Designing an antibody Fv against a DUF3144 protein

The target was a DUF3144 domain-containing protein from Thalassomonas, or possibly one domain of it. Its site was largely helical, mixing acidic side chains with aromatic and aliphatic ones.

Target sequence: MSESTPTPNEKAAAKSTPSETPDKEKASEVAEKDTAKQLKADMLQLCDDFAQFNEECAFVCDAFASIVREPETLDDPTIAGFSHYSIWLKEQVESFKERIYEAQRSLNR

Starting Fv: VH: QVQLVQSGAEMKKPGSSVKVSCKASGGSISTYSIDWVRQAPGQGLEWMGGIIPYYDDTKYAEKFQGRLTITADRATNTAYMELSSLRFEDTAIYYCARGFPLFGFFGILGYWGQGTLVTVSS VL: DIVMTQSPLSLPVTPGEPASISCRSNQSLLYSKAVNLLNWYLQRPGQSPQVLIYFASRRYPGVPDRFSGSGSGTDFTLKISRVEAEDVGVYYCMQSLELPLTFGPGTKVDIK

Structure prediction before any mutation:
């Protein structure tokens, strides 16, 4: 197996002669490192995006807290805004769920 | 972090059209508004119109109705404006901004592109 | 259209001292008796505008606490408690109560 793809490039890695399958293991190890590097980058982006999402939720919570004491102020533009916000929230939560599951799958591979 | 990158400066003749792109990264534009705001040399800021891509819902300032078209491509996370029948007074920097639409209105313009200078001259 | 005005239009400042900018609208910006739909933006020389304040008084995330907003209805104020060199630029208020969105004429803040 060591030499099912025998490339001489691993010869000098060689101290001794027993590195005949190292190209296959080296390629697998390099691919694994590339996957881990991508996972780290994906996780950093996920954290930043969630922090931004949390701030946007705070905007909405501020608006709701201001409005709840005046229920007679619910007019058509206000209702449309709440309706859109529920769509936005569902989209964001589903997106974060999918990204978290993809990260989990990457860890379990 | 959300970034908006706009297409480059344009030199146009009167009567022609210009199309400016606004590509977002670091966050989706789908359920936000993308607003277009221009600034003539030495002048203030003027809202032109905007779109909520999720609904393909566009709004235009009356001043630009009929010659401004705003579109978005959710697959490429990119919005566009096209202004036709250009006049000398359309010379300005054109900004896109991502807004958080609250209560059915375009609201807080939280992220802005770098601006695109459009110069209309003969 | 809602007309926005600002005062002063030009504001020379000394670093370390406070600054205050007034914004007025020709109709109330108080939405649903709860929220003033008034934002403040800063455009530094050669840069795009950036949001500072929303809902008249709330700092946008990342904005230094030397910036504060106040007011309700038709009269609003932006204050900078201690002006720094990077605060130079043009400050715009903007209403988002109705379309078209409209900005004030801007207040140019400059170092003396």
């Amino acid at each position: 197996m060591s030499e099912s793809t025998p490339t001489p490039n691993e010869k000098a890695a060689a101290k001794s002669t027993p590195s005949e399958t190292p190209d296959k293991e080296k390629a697998s190890e390099v691919a694994e490192k590339d996957t881990a590097k991508q996972l780290k980058a994906d996780m950093l982006q996920l954290c930043d995006d969630f922090a931004q999402f949390n701030e946007e939720c705070a905007f909405v919570c501020d608006a709701f807290a201001s409005i709840v004491r005046e229920p007679e102020t619910l007019d058509d533009p206000t209702i449309a805004g709440f309706s859109h916000y529920s769509i936005w929230l569902k989209e964001q939560v589903e997106s974060f769920k999918e990204r978290i599951y993809e990260a989990q799958r990457s860890l379990n591979r | 972090q959300v970034q908006l990158v706009q297409s480059g400066a344009e030199m146009k003749k009167p009567g022609s059209s210009v199309k400016v792109s606004c590509k977002a990264s670091g966050g989706s534009i789908s359920t936000y508004s993308i607003d277009w705001v221009r600034q003539a040399p030495g002048q203030g800021l003027e809202w032109m119109g905007g779109i909520i891509p999720y609904y393909d819902d566009t709004k235009y300032a009356e001043k630009f109705q009929g010659r401004l078209t705003i579109t978005a491509d959710r697959a490429t996370n990119t919005a566009y404006m096209e202004l036709s029948s250009l006049r000398f007074e359309d010379t300005a920097i054109y900004y896109c901004a991502r807004g958080f639409p609250l209560f059915g209105f375009f609201g807080i313009l939280g992220y802005w592109g770098q601006g695109t200078l459009v110069t209309v001259s003969s | 259209d809602i007309v926005m005005t600002q005062s002063p239009l030009s504001l020379p400042v000394t670093p370390g001292e406070p600054a205050s900018i007034s914004c007025r609208s020709n109709q109330s910006l108080l939405y649903s008796k709860a929220v003033n739909l008034l934002n403040w933006y800063l455009q530094r020389p050669g840069q795009s505008p950036q949001v500072l304040i929303y809902f008249a008084s709330r700092r946008y995330p990342g904005v230094p606490d030397r910036f504060s907003g106040s007011g309700s209805g038709t009269d609003f104020t932006l204050k900078i408690s201690r002006v720094e060199a990077e605060d130079v630029g043009v400050y715009y208020c903007m209403q988002s109560l109705e379309l078209p969105l409209t900005f004030g004429p801007g207040t140019k803040v400059d170092i003396k």

All structures were models, and computation alone decided whether a replacement strengthened, weakened or maintained binding. Binder residues are marked HC (heavy chain) or LC (light chain), and unmarked residues belong to the target. Numbering runs sequentially along each chain rather than following an antibody scheme. Each round began from the parent, the best design up to then.

Round 1 made HC L102F + LC V35I, which gave a better predicted binder and became the parent. The starting Fv could not be placed reliably, but this one could. LC Ile35 rested against Ala63 and Ser66, while HC Phe102 only grazed Tyr85. The slightly larger isoleucine may have filled that surface better, though neither replacement was tested alone.

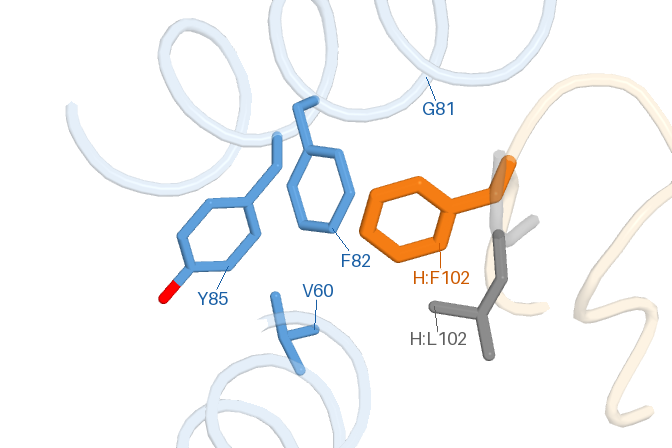
HC L102F near target Val60, Gly81, Phe82 and Tyr85, with the old side chain gray, the new one orange and target residues blue. In every panel, a dashed line is a polar contact in that particular model; a bond that most other predictions lack is treated as absent in the text.

In round 2, HC F106L + LC R58S scored below the parent. HC Phe106 had made no lasting contact, whereas LC Arg58 had formed a salt bridge with Asp62. Serine is short and uncharged, so losing that bridge was the likelier cause. The variant had no dependable pose, leaving its own contacts unknown.

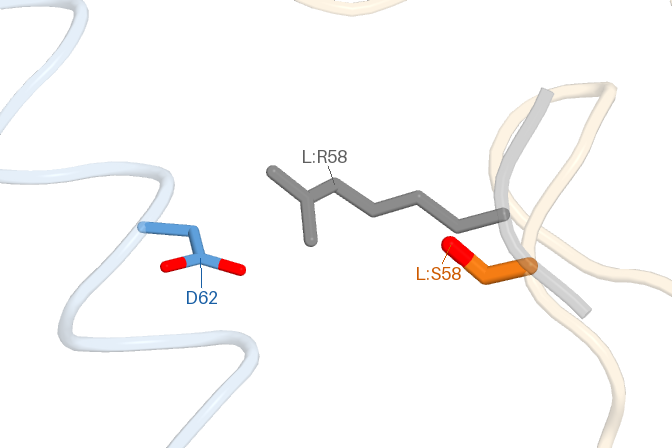
LC R58S beside target Asp62.

HC T31S + HC F100L, in round 3, ranked far lower. HC Thr31 had hydrogen-bonded to Glu91 and, through its backbone, to His84, while packing against both and Trp88. HC Phe100 had lain among Glu56, Phe59, Val60, Tyr85 and Trp88. Removing a methyl group and an aromatic ring plausibly loosened this patch, and the model no longer settled.

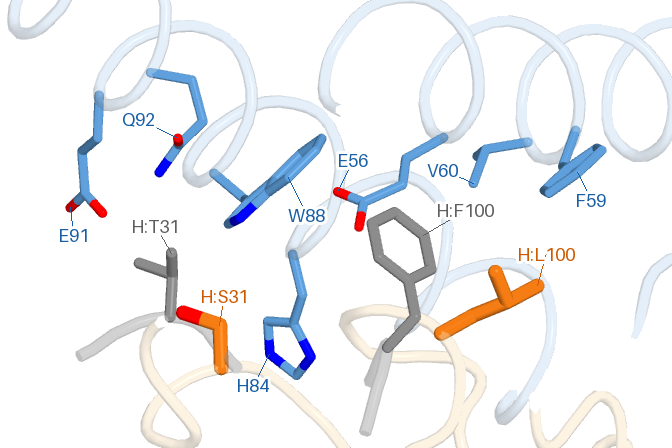
HC T31S + HC F100L with target Glu56, Phe59, Val60, His84, Trp88 and Glu91.

With LC Y31E + LC P61F in round 4, predicted binding was much weaker and the placement uncertain. LC Tyr31 had leaned on Ile67 and hydrogen-bonded to Thr78. Glutamate offered no ring and brought negative charge toward an acidic target. Phenylalanine, meanwhile, was a bulky substitute for LC Pro61, which had sat against Glu55.

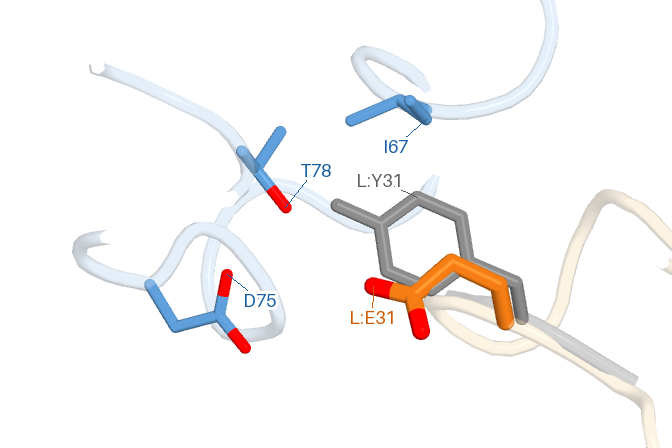
LC Y31E near target Ile67, Asp75 and Thr78.

Round 5 tried HC F100I + HC F102T + LC A34Q + LC R58H, a far poorer predicted binder. It gave up both the HC Phe100 ring and the arginine paired with Asp62, for which histidine, shorter and mostly neutral, is a weak stand-in. The light touch on Tyr85 and the packing of LC Ala34 on Ser66 were also at stake. Without a trustworthy pose, these effects could not be separated.

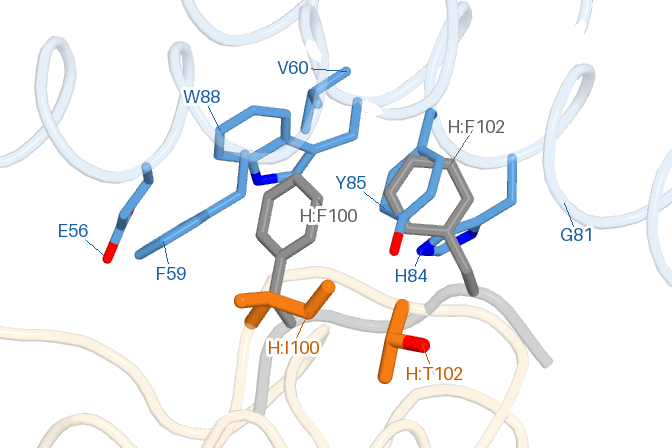
HC F100I + HC F102T with target Glu56, Phe59, Val60, Tyr85 and Trp88.

HC P101L + LC R58A was expected to hurt in round 6. HC Pro101 had packed against His84 and may have restrained the CDR-H3 loop. Alanine could not pair with Asp62, a loss shared with round 2, and again no clear binding mode emerged.

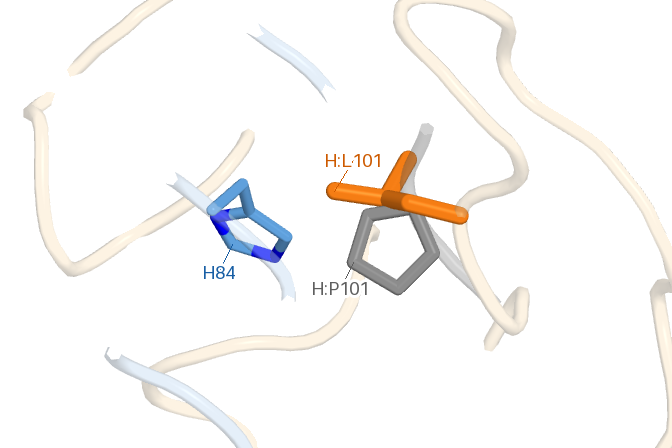
HC P101L beside target His84.

Round 7 combined HC Y32H + LC Y31F + LC S32F + LC A34R and scored far below the parent. HC Tyr32 had packed against and hydrogen-bonded to Glu56 and Trp88, a reach histidine probably could not match. The phenylalanines removed hydroxyls from LC Tyr31 and LC Ser32, the hydrogen-bond partners of Thr78 and Thr73, and arginine may have crowded Ser66. The pose was unresolved.

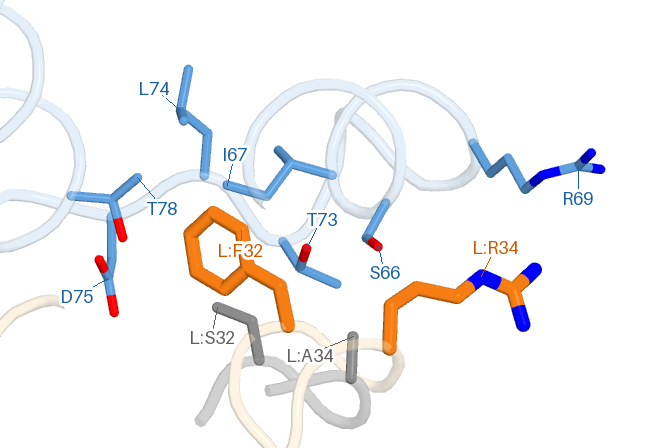
LC S32F + LC A34R near target Ser66, Ile67, Thr73, Asp75 and Thr78.

In round 8, HC T31I + HC Y32H + LC Y31N + LC Y54G ranked much lower, with no convincing placement. Isoleucine lacked the hydroxyl for Glu91, and the other replacements removed tyrosines that had packed on Trp88, Ile67 and Phe59, respectively. So much lost aromatic surface could readily explain the drop.

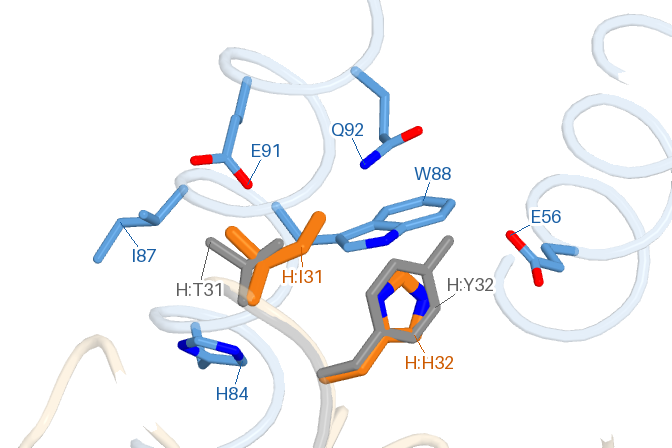
HC T31I + HC Y32H, laid onto the parent's pose, with target Glu56, His84, Trp88 and Glu91.

Predicted binding was far weaker for round 9's HC R98S + HC F100Y + HC F105M + HC Y111S. Serine could not keep the salt bridge between HC Arg98 and Glu56. Tyrosine preserved the ring at HC 100 but added a hydroxyl to largely nonpolar surroundings. HC Phe105 had packed on Pro77, and HC Tyr111 had just brushed Gln52. No reliable model showed which mattered most.

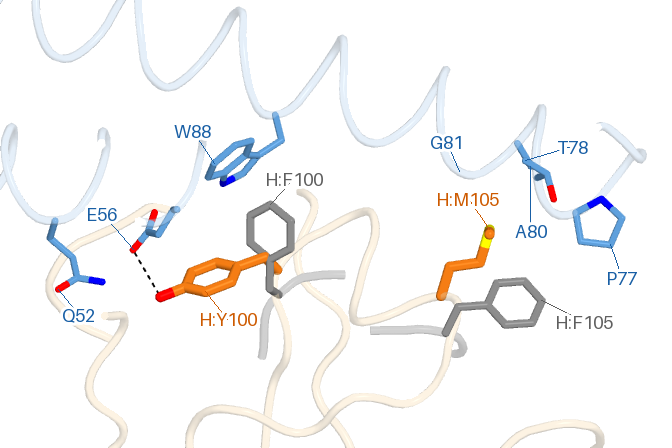
HC F100Y + HC F105M near target Glu56, Pro77, Thr78, Gly81 and Trp88.

Round 10, HC G26A + HC T31A + HC F100E + HC F106I, produced a much poorer predicted binder of uncertain orientation. Glutamate put a negative charge beside Glu56 where a ring had been, and alanine at HC 31 could not hydrogen-bond to Glu91. These seemed the likelier causes, since HC Gly26 had scarcely reached Asp49 and HC Phe106 had no regular partner.

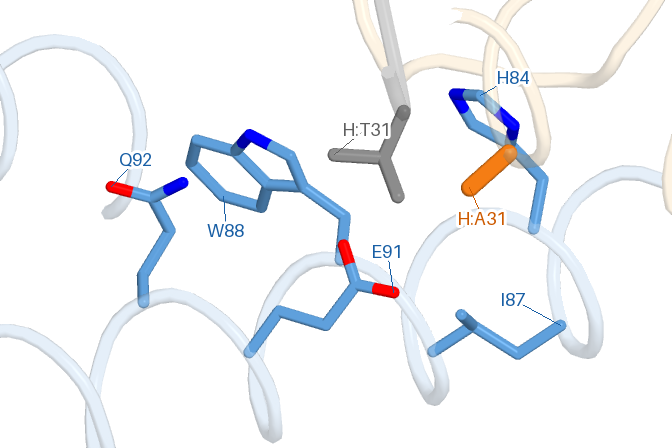
HC T31A with target His84, Ile87, Trp88, Glu91 and Gln92.

HC I52P + HC Y54H + HC R98Q + LC Y54I scored well below the parent in round 11 and could not be positioned with confidence. Neutral glutamine forfeited the charge pairing with Glu56, while tyrosines were lost against Ile87 (HC) and Phe59 (LC). HC Ile52 had hardly met His84, but proline might have distorted its loop.

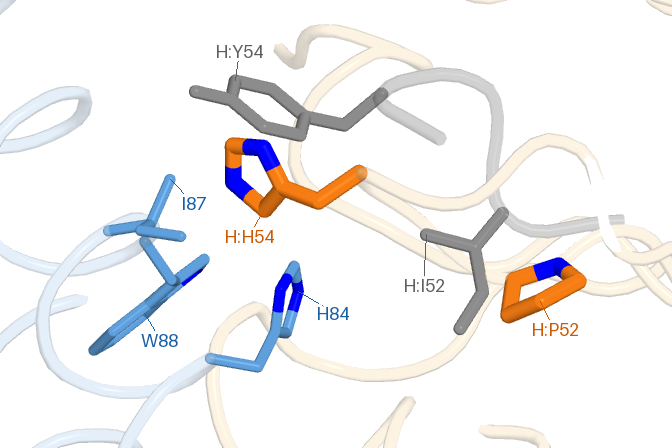
HC Y54H + HC I52P, laid onto the parent's pose, near target His84, Ile87 and Trp88.

In round 12, LC S32H + LC K33D + LC I35M + LC R58N ranked lower. LC Lys33 had formed a salt bridge with Glu72, as LC Arg58 had with Asp62. Removing both positive charges and adding an aspartate presumably suited this acidic surface badly. The side chains meeting Thr73, Ala63 and Ser66 changed too, and the pose was indeterminate.

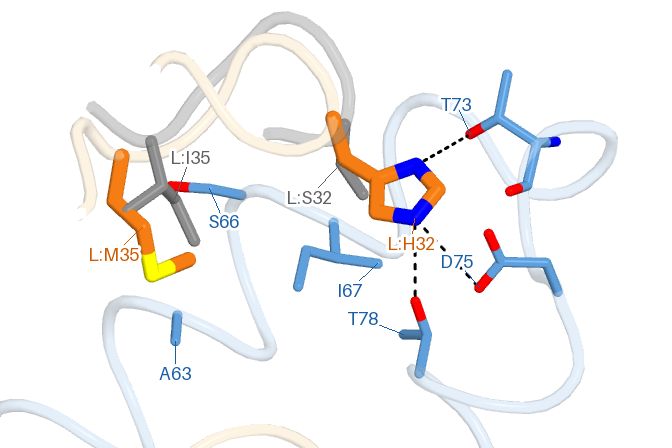
LC S32H + LC I35M with target Ala63, Ser66, Ile67 and Thr73.

Round 13's HC R98N + HC Y111S was expected to hurt severely, and it yielded no firm pose. Because HC Tyr111 had been marginal at Gln52, suspicion fell on the lost bridge to Glu56, which every variant at HC 98 had sacrificed.

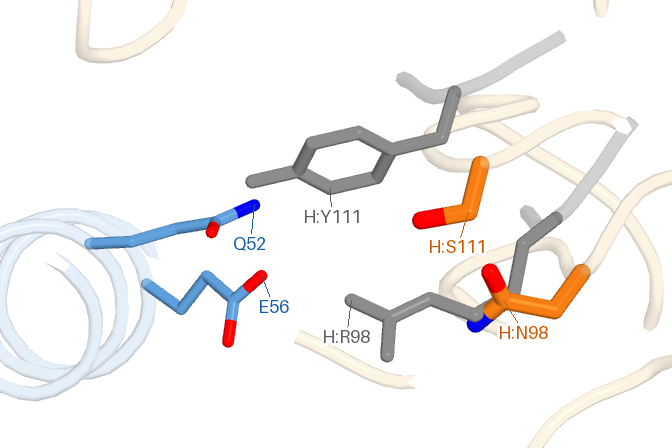
HC R98N + HC Y111S beside target Gln52 and Glu56.

HC F102L + HC G110L, in round 14, scored far above the parent and replaced it. The restored HC Leu102 packed on Phe59 and Tyr85, where phenylalanine had only skimmed Tyr85. HC Leu110 reached Glu56, which glycine had not steadily touched. Hydrogen bonds appeared from HC Tyr111 to Glu55, and from LC Ser32 and the LC Lys33 backbone to Glu70. Gone were the Glu72 salt bridge, the packing of LC Ile35 on Ala63 and a hydrogen bond from LC Tyr60 to Gln52. Added CDR-H3 packing may have reseated the Fv, though neither leucine could be credited alone.

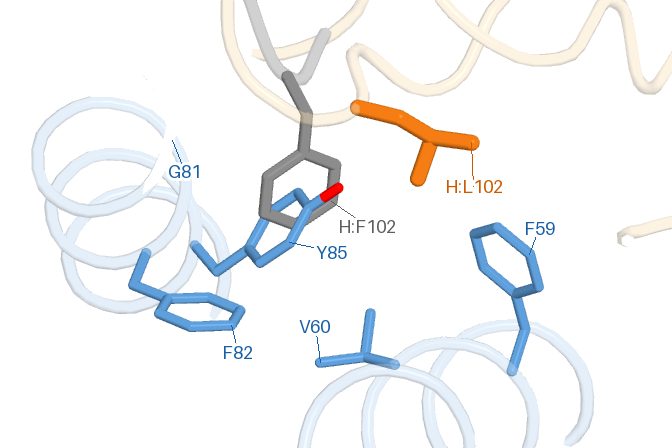
HC F102L with target Phe59, Val60, Gly81, Phe82 and Tyr85.

Round 15 brought HC P101N + HC L102F + HC F106L + HC Y111R, which ranked higher and was kept. HC Phe102 had no persistent contact, but HC Leu106 took over Phe59 and Tyr85, which the phenylalanine before it had not engaged. HC Asn101 lightly touched Tyr85 in place of proline's packing on His84. HC Arg111 still packed on Gln52 and hydrogen-bonded to it, where tyrosine had bonded to Glu55. HC Phe105 took Ile67 and Thr78 from HC Phe103 and also reached Phe82. The gain may therefore have come from repacking the whole loop.

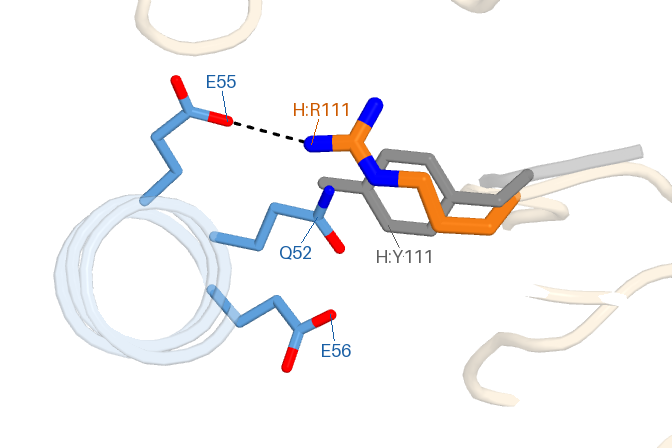
HC Y111R near target Gln52, Glu55 and Glu56.

That design was the best overall, ranking far above the start, with a moderately confident predicted interface. It carried HC P101N + HC L102F + HC F106L + HC G110L + HC Y111R + LC V35I.

Final Fv: VH: QVQLVQSGAEMKKPGSSVKVSCKASGGSISTYSIDWVRQAPGQGLEWMGGIIPYYDDTKYAEKFQGRLTITADRATNTAYMELSSLRFEDTAIYYCARGFNFFGFLGILLRWGQGTLVTVSS VL: DIVMTQSPLSLPVTPGEPASISCRSNQSLLYSKAINLLNWYLQRPGQSPQVLIYFASRRYPGVPDRFSGSGSGTDFTLKISRVEAEDVGVYYCMQSLELPLTFGPGTKVDIK

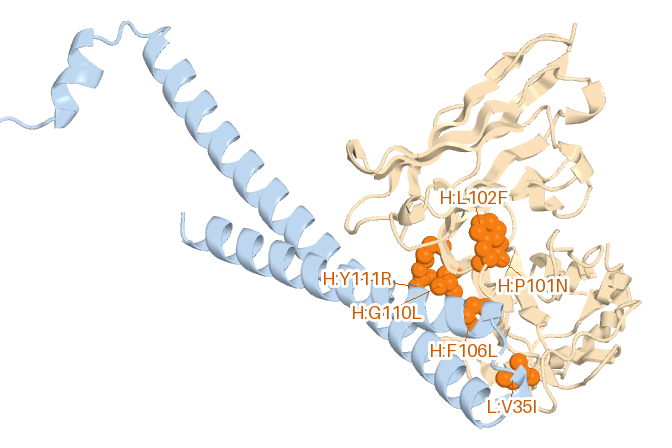
The final complex, with the target pale blue, the binder pale orange and side chains differing from the start as orange spheres.

Since replacements always came in groups, preferences at single positions remained inferences. The predictions favored a hydrophobic CDR-H3 over the target's nonpolar patch: phenylalanine at HC 100 among Phe59, Val60, Tyr85 and Trp88, further rings at HC 103 and 105 around Gly81 and Tyr85, and a leucine on Phe59 and Tyr85 from either HC 102 or 106. Leucine at HC 110 against Glu56 and isoleucine at LC 35 against Ser66 extended that packing.

Around it, they favored arginines at HC 98 and LC 58, facing Glu56 and Asp62. They also favored side chains that both packed and hydrogen-bonded: HC Thr31 at Glu91, HC Tyr32 at Glu56 and Trp88, LC Tyr31 at Ile67 and Thr78, and LC Tyr54 at Phe59 and Asp62. They argued against neutralizing either arginine, replacing HC Phe100 even with tyrosine, stripping those hydroxyls or rings, and bringing acidic side chains to this already acidic site.